# Fitting an antibody to a DUF4300 family protein

The surface this antibody covers combines strands, a short helical stretch and loops rich in aspartate and glutamate. It belongs to a DUF4300 family protein from Agathobacter, and the sequence here may be just one domain. All structures and outcomes below are computed, not measured.

Target: IRRKRALRMINILKKTFSDNWKKYGFQIDSNCISLISIAIYDPDSDAMFVGHTGVLIKYSDYYLFVEKIAFEQPYQATKVNNMDELLSILSLRPEYFGEEKEAGPFVYNNGDYVGTLELQG

Starting antibody Fv: VH: EVQLVESGGGLVRPGRSLRLSCTVSGFTLSRYMMSWVRQAPGKGLEWISFIRREYYGYTKEYAASVKGRFTISRDDSKNIAYLQMNSLKTEDTAVYYCTRVYRLDFSISVRYRMNVWGQGTTVTVSS VL: DIQMTQSPSSLSASVGDRVTITCRTSQDVGNNLAWYQQKPGKAPKLLIFDASILKTGVPSRFSGSGSGTVFTLTISSLQPEDFAAYYCQQSYKVPWTFGQGTRLEIK

Structure prediction before any mutation:
Amino acid sequence: IRRKRALRMINILKKTFSDNWKKYGFQIDSNCISLISIAIYDPDSDAMFVGHTGVLIKYSDYYLFVEKIAFEQPYQATKVNNMDELLSILSLRPEYFGEEKEAGPFVYNNGDYVGTLELQG
Amino acid sequence: EVQLVESGGGLVRPGRSLRLSCTVSGFTLSRYMMSWVRQAPGKGLEWISFIRREYYGYTKEYAASVKGRFTISRDDSKNIAYLQMNSLKTEDTAVYYCTRVYRLDFSISVRYRMNVWGQGTTVTVSS
Amino acid sequence: DIQMTQSPSSLSASVGDRVTITCRTSQDVGNNLAWYQQKPGKAPKLLIFDASILKTGVPSRFSGSGSGTVFTLTISSLQPEDFAAYYCQQSYKVPWTFGQGTRLEIK
């Protein structure tokens, strides 16, 4: 019962993220540049929030993902060939995962859901 | 349910040592930072130390009042965090709480909160 | 180090009253501020984090506001169980620091 209720809430929150992106008019004026967002469920407030962002730059045969992994680290750029490679790299970072796999983390390209990260381990 | 249970407190003479343990259950210790906070009798809360998780190299920070005397550590395989307290002073008399810290990294900021606290263990340093 | 000053240090109030506790920081801490409640003989309990976000299970009569250097904790209508000590805490810079506390007592 608790697990089923949490799944309904999470699905509502995922939709709310996409709706808020559209509602507040977050527009990236480029077919070559987009914003990658990692949405994390926070059980302390029963809400979903953006835990990490990075800029995805599209080239003809690959992408460049520009991010700041942690506050104490410099910006870095990573070459990836497709979205699945990006998701794989992000899945190696345990800080995006909560106490268990109740929810997410969810990845959005601008306002579009592109996948859920699975903790490798 | 999530629990933190401190142990190892007691009465000791100045100059001696104690090791506090914080046994966790209901969550995976390796996914969290851990911290120690103390409270002297009739006084407020004082942060002592935290230890980051393995991803951040188990790095540690200390309050000036305990730096060089206290050592925070963790054993993720046993779900136990520790506070080794050496060269104890009467000013170290307090209830010692371990806390679970939720850390969230944003591109331009880091946010923390101590969202779970143990019941505390009492350390009395007296001649 | 970031100094944290709470006002008042103690306060007497009646059930049903509206209470405001202020926390001033010596440096800008953004929204990296939390509020804790501590009842006698008990461990502190997180009430509010990120300045204004209510922890799950905390009654809605509690609210937090502010950013930068001035923050408030408000209890809109005191209940008997709210008589406790309250602490603000910054986590912007090491060492993490607490305010000196506010003791809320029944009048």

H: and L: mark the antibody's heavy and light chains, and residues without a prefix are the target's. Numbering runs sequentially along each chain rather than following an antibody scheme. Each mutant is compared with the working design, the best so far.

## The heavy-chain loops

Q: In CDR-H3, H:Y102 only grazes I40 and F49. What does H:Y102W do?

A: Computed binding stays about level, so the working design stands. The larger ring lies against D42, P43, G98 and E99, but the salt bridges from H:R53 to E95 and H:R103 to E72 disappear. Gains and losses may cancel.

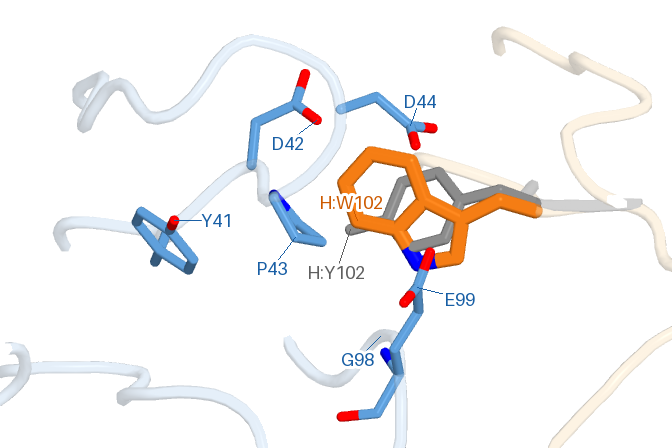
H:Y102W near D42, P43, G98 and E99, with the old binder overlaid on the new pose, the old side chain gray, the new one orange and target residues blue. Only one of the repeated predictions is pictured each time, with dashes for its possible hydrogen bonds; the discussion ignores those that don't recur across predictions.

Q: H:S107 hydrogen-bonds to the side chain and backbone of T53. How does H:S107N fare?

A: No real change is predicted, and serine stays. Asparagine keeps the bond to the T53 backbone and swaps the other for one to H52, plausibly an even trade.

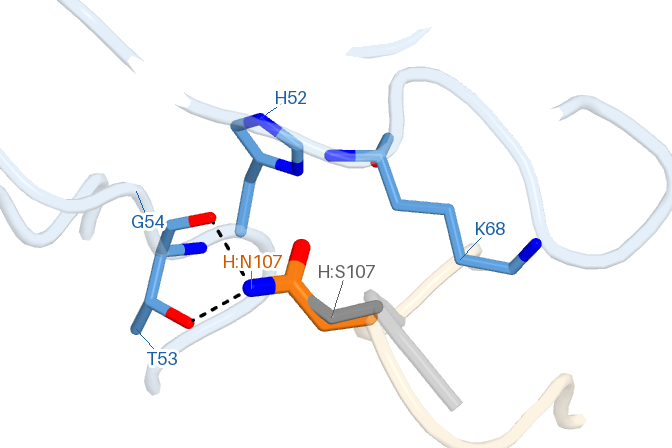
H:S107N with H52, T53 and K68.

Q: H:R100 forms a salt bridge with E99. What happens with H:R100N?

A: Computed binding goes down sharply, and the mutation is dropped. No reliable pose emerges, so there are no new contacts to read. A short, neutral amide cannot replace the charge pair, though the arginine may also help shape CDR-H3.

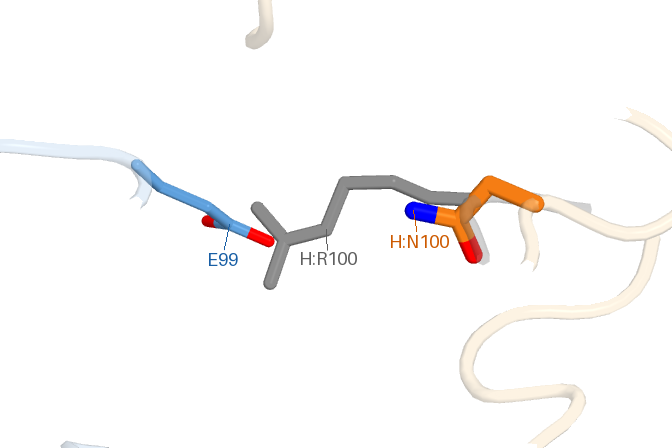
H:R100N and the target's E99.

Q: In CDR-H1, H:Y32 brushes G98 and E99. What about H:Y32S?

A: Predicted binding holds roughly steady, and tyrosine remains. Serine makes no lasting contact with the target, suggesting that the ring contributes little in this pose.

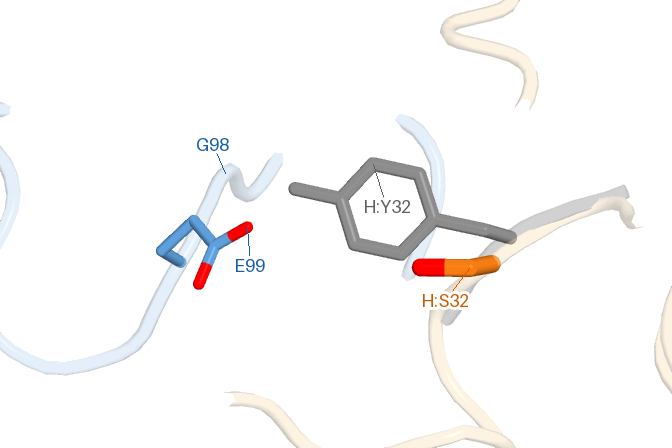
H:Y32S with G98 and E99.

Q: H:Y55 in CDR-H2 rests on the helical residues P94 and E95. Does H:Y55F make a difference?

A: Hardly any is predicted, and it is not adopted. Phenylalanine settles against I69 and E95, so the hydroxyl seems dispensable.

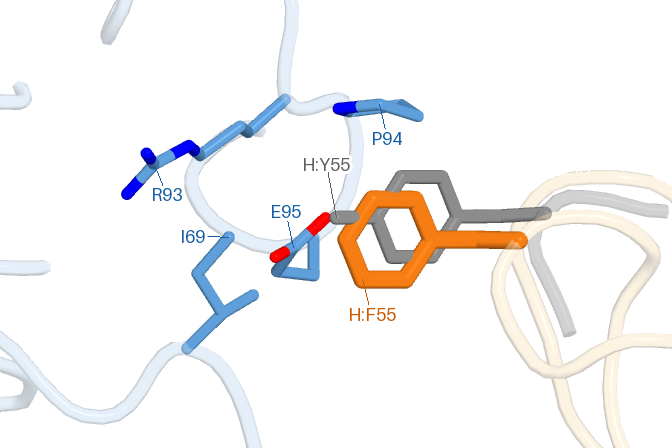
H:Y55F among I69, P94 and E95.

## CDR-H3 and the light chain

Q: H:L104 leans on F49, H:F106 covers F49 and V50, and L:K55 lies against D44 in a salt bridge. What comes of H:L104P + H:F106G + L:K55L?

A: Computed binding is about unchanged, and none of the three is kept. Proline contacts I40 and F49, glycine only skims G51 and H52, and leucine still touches D44 without the charge pair. Losing a ring and a salt bridge appears tolerable, although the mutations could be offsetting one another.

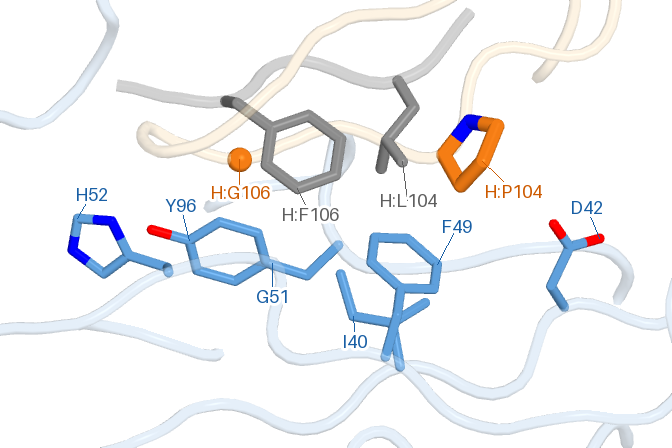
H:L104P + H:F106G near I40, F49, G51 and H52, with the old binder overlaid on the new pose.

Q: H:Y102 grazes I40 and F49, H:S107 bonds to T53, and L:K55 pairs with D44. What does H:Y102R + H:S107Q + L:K55R do?

A: The trio is predicted to strengthen binding and becomes the working design. H:R102 forms a salt bridge with D42, and L:R55 preserves the one with D44. H:Q107 hydrogen-bonds to H52, T53 and the K68 backbone, while its own backbone pairs with that of F71.

Glutamine is longer than serine or asparagine, which may let it reach more partners, and arginine complements the aspartates. Since the mutations arrive together, none can take the credit alone.

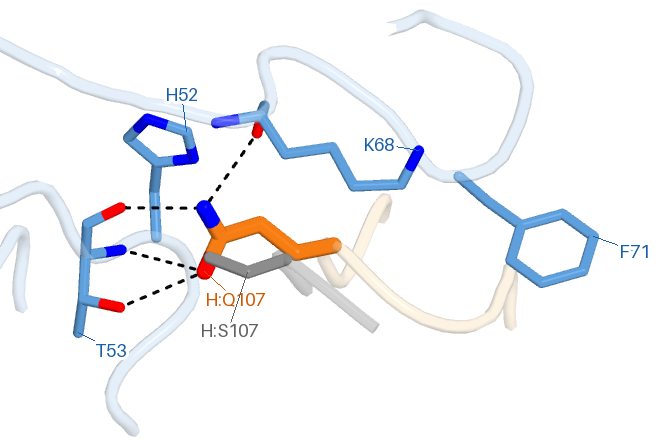
H:S107Q with H52, T53, K68 and F71.

Q: H:D105 presses against the like-charged E95, H:R113 forms salt bridges with D42 and D44, and the framework residue L:F49 lies on D44 and S45. How does H:D105E + H:R113Q + L:F49L fare?

A: Computed binding goes down a long way, and all three are discarded. The model finds no dependable pose. The mutant keeps a negative charge at H:105 while removing both a positive charge and an aromatic ring from beside D44. Any of these could matter, and their effects cannot be separated.

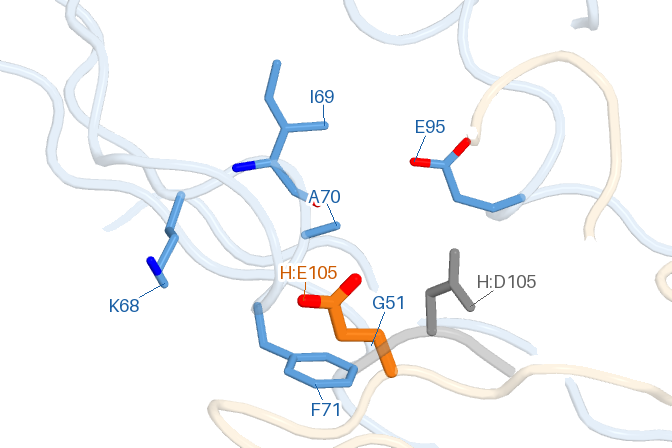
H:D105E with G51, A70, F71 and E95.

Q: L:I53 in CDR-L2 makes only glancing contact with S45. What is the effect of L:I53L?

A: Predicted binding is much the same, so isoleucine stays. Leucine has no consistent target contact, as fits a position on the fringe.

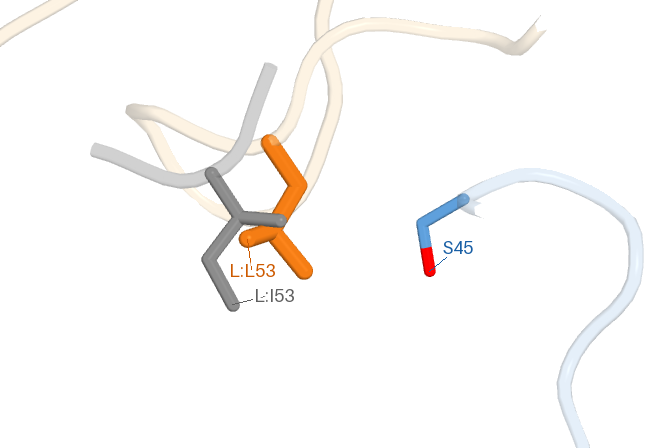
L:I53L beside S45.

## Around E95 and P43

Q: H:D105 still sits against E95, acid next to acid. What happens with H:D105P?

A: Computed binding goes up, and proline joins the working design. Its ring nestles against I40, E95 and Y96. Nearby, H:Q107 gains a backbone hydrogen bond with G51, and H:I108 settles onto K68 and A70, although H:Q107 loses its bond to H52 and H:R102 lets go of D42. Proline probably helps by removing charge repulsion and restraining the loop in a shape that fits.

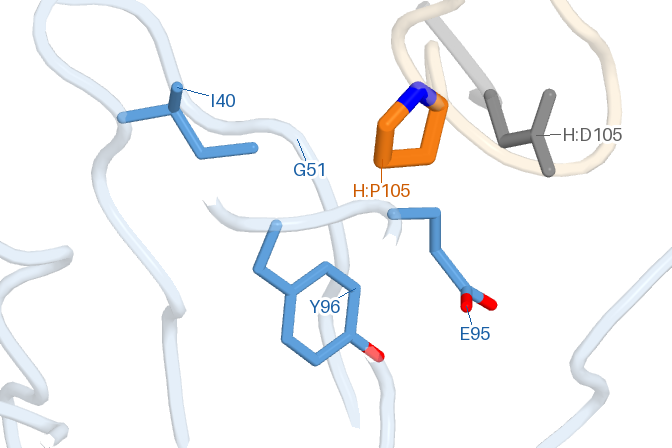
H:D105P with I40, G51, E95 and Y96.

Q: H:P105 now touches I40, E95 and Y96. What does H:P105L do?

A: It is predicted to weaken binding, so proline stays. Leucine retains only the E95 contact, and the H:T28 backbone loses a hydrogen bond to E99, though H:R102 regains D42. Leucine is also uncharged and nonpolar, which suggests that proline's compact shape or rigidity matters too.

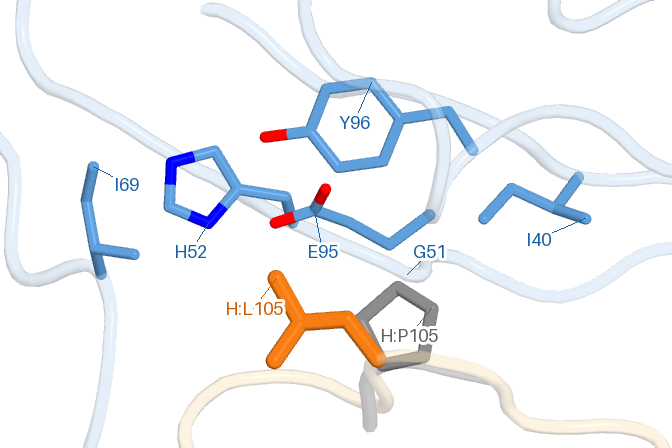
H:P105L with I40, E95 and Y96.

Q: In the working design, H:R102 makes a salt bridge with the target's E102. What about H:R102L?

A: Computed binding goes up, and leucine is carried forward. It rests on P43, and L:F49 gains contact with D42, while L:T56 loses a hydrogen bond to the P43 backbone.

Arginine's partner varies between models, so its salt bridge may be worth less than a snug nonpolar contact. Tryptophan also reaches P43 without a predicted gain, albeit in the starting design, so touching that residue is apparently not enough.

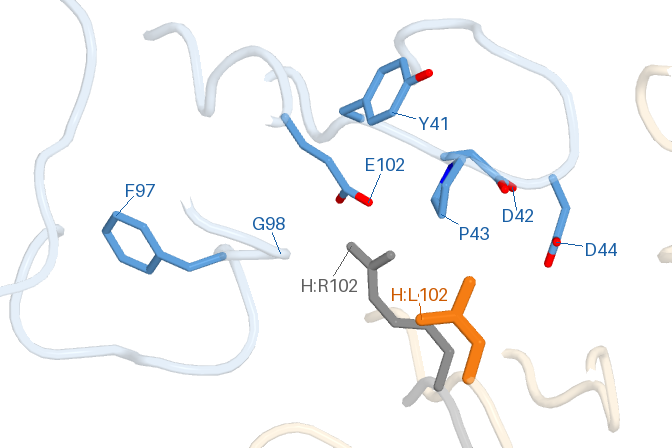
H:R102L with D42, P43 and the target's E102.

Q: H:M33 in CDR-H1 has no stable contact with the target. Does H:M33G change anything?

A: Computed binding barely moves, and methionine is retained. Glycine makes no steady contact either. H:R113 loses some packing against D44, apparently at little cost.

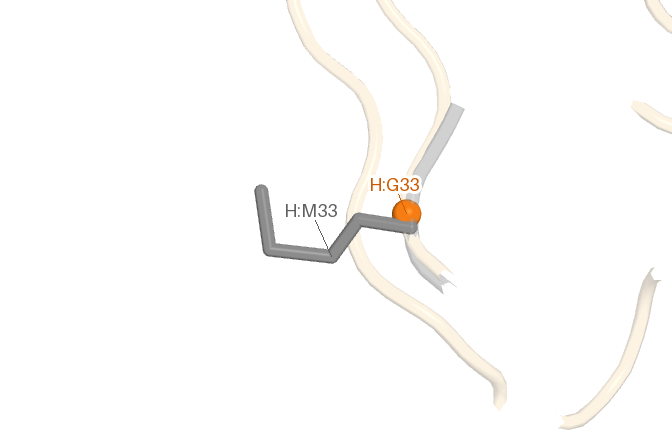
H:M33G, with no target residue close enough to draw.

Q: H:P105 remains against I40, E95 and Y96. How does H:P105S fare?

A: This mutation is predicted to weaken binding and is set aside. Serine hydrogen-bonds to the G51 backbone, pairs its own backbone with that of E95, and touches E95 and Y96. Like leucine, however, it misses I40. H:R100 regains a salt bridge with E99, but H:T28 and H:R31 lose their hydrogen bonds to E99 and G98. The new polar contacts seem not to make up for proline's fit and stiffness.

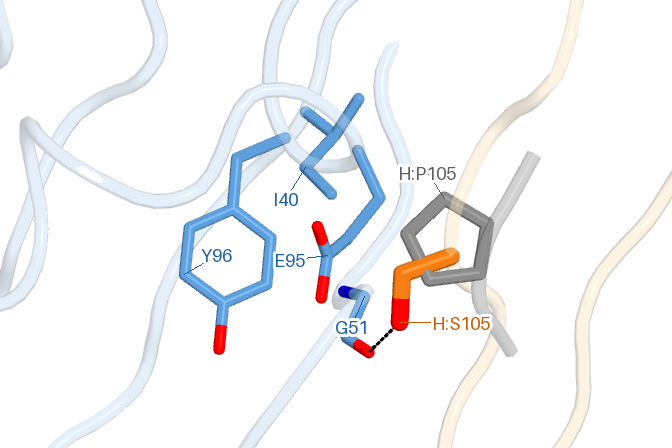
H:P105S with I40, G51, E95 and Y96.

## The whole interface

The best design carries H:Y102L + H:D105P + H:S107Q + L:K55R. Its modelled interface is confident, and its predicted binding is far stronger than that of the starting antibody.

Final design: VH: EVQLVESGGGLVRPGRSLRLSCTVSGFTLSRYMMSWVRQAPGKGLEWISFIRREYYGYTKEYAASVKGRFTISRDDSKNIAYLQMNSLKTEDTAVYYCTRVLRLPFQISVRYRMNVWGQGTTVTVSS VL: DIQMTQSPSSLSASVGDRVTITCRTSQDVGNNLAWYQQKPGKAPKLLIFDASILRTGVPSRFSGSGSGTVFTLTISSLQPEDFAAYYCQQSYKVPWTFGQGTRLEIK

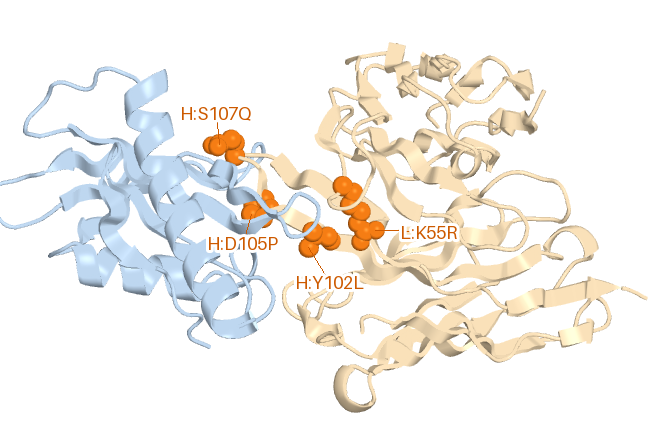
The final complex, with the target pale blue, the binder pale orange and side chains that differ from the start as orange spheres.

The predictions favor a CDR-H3 that combines close nonpolar packing with hydrogen bonds to the target's backbone. The clearest preference is proline at H:105, against I40, E95 and Y96, where aspartate, leucine and serine all do less well. At H:102, leucine on P43 is preferred to arginine. H:L104 and H:F106 cover the target's F49, though one combined mutant tolerates replacing both. A long polar side chain appears to suit H:107, where glutamine bonds to V50, G51 and T53, but it is only introduced alongside other mutations. Next to it, H:I108 lies on K68, A70 and F71.

Around D42 and D44, the models favor keeping the positive charge of H:R113 and the ring of L:F49, with L:R55, H:N115 and L:T56 also engaging D44. On the G98 and E99 side, H:T28, H:R31 and H:Y32 supply hydrogen bonds. H:R100 is worth keeping too, given the large predicted loss with asparagine, even though its salt bridge is not among the final contacts.

The changes to avoid, by these predictions, are giving up H:R100, putting an acid beside E95, and stripping charge and aromatic packing from around D44 together.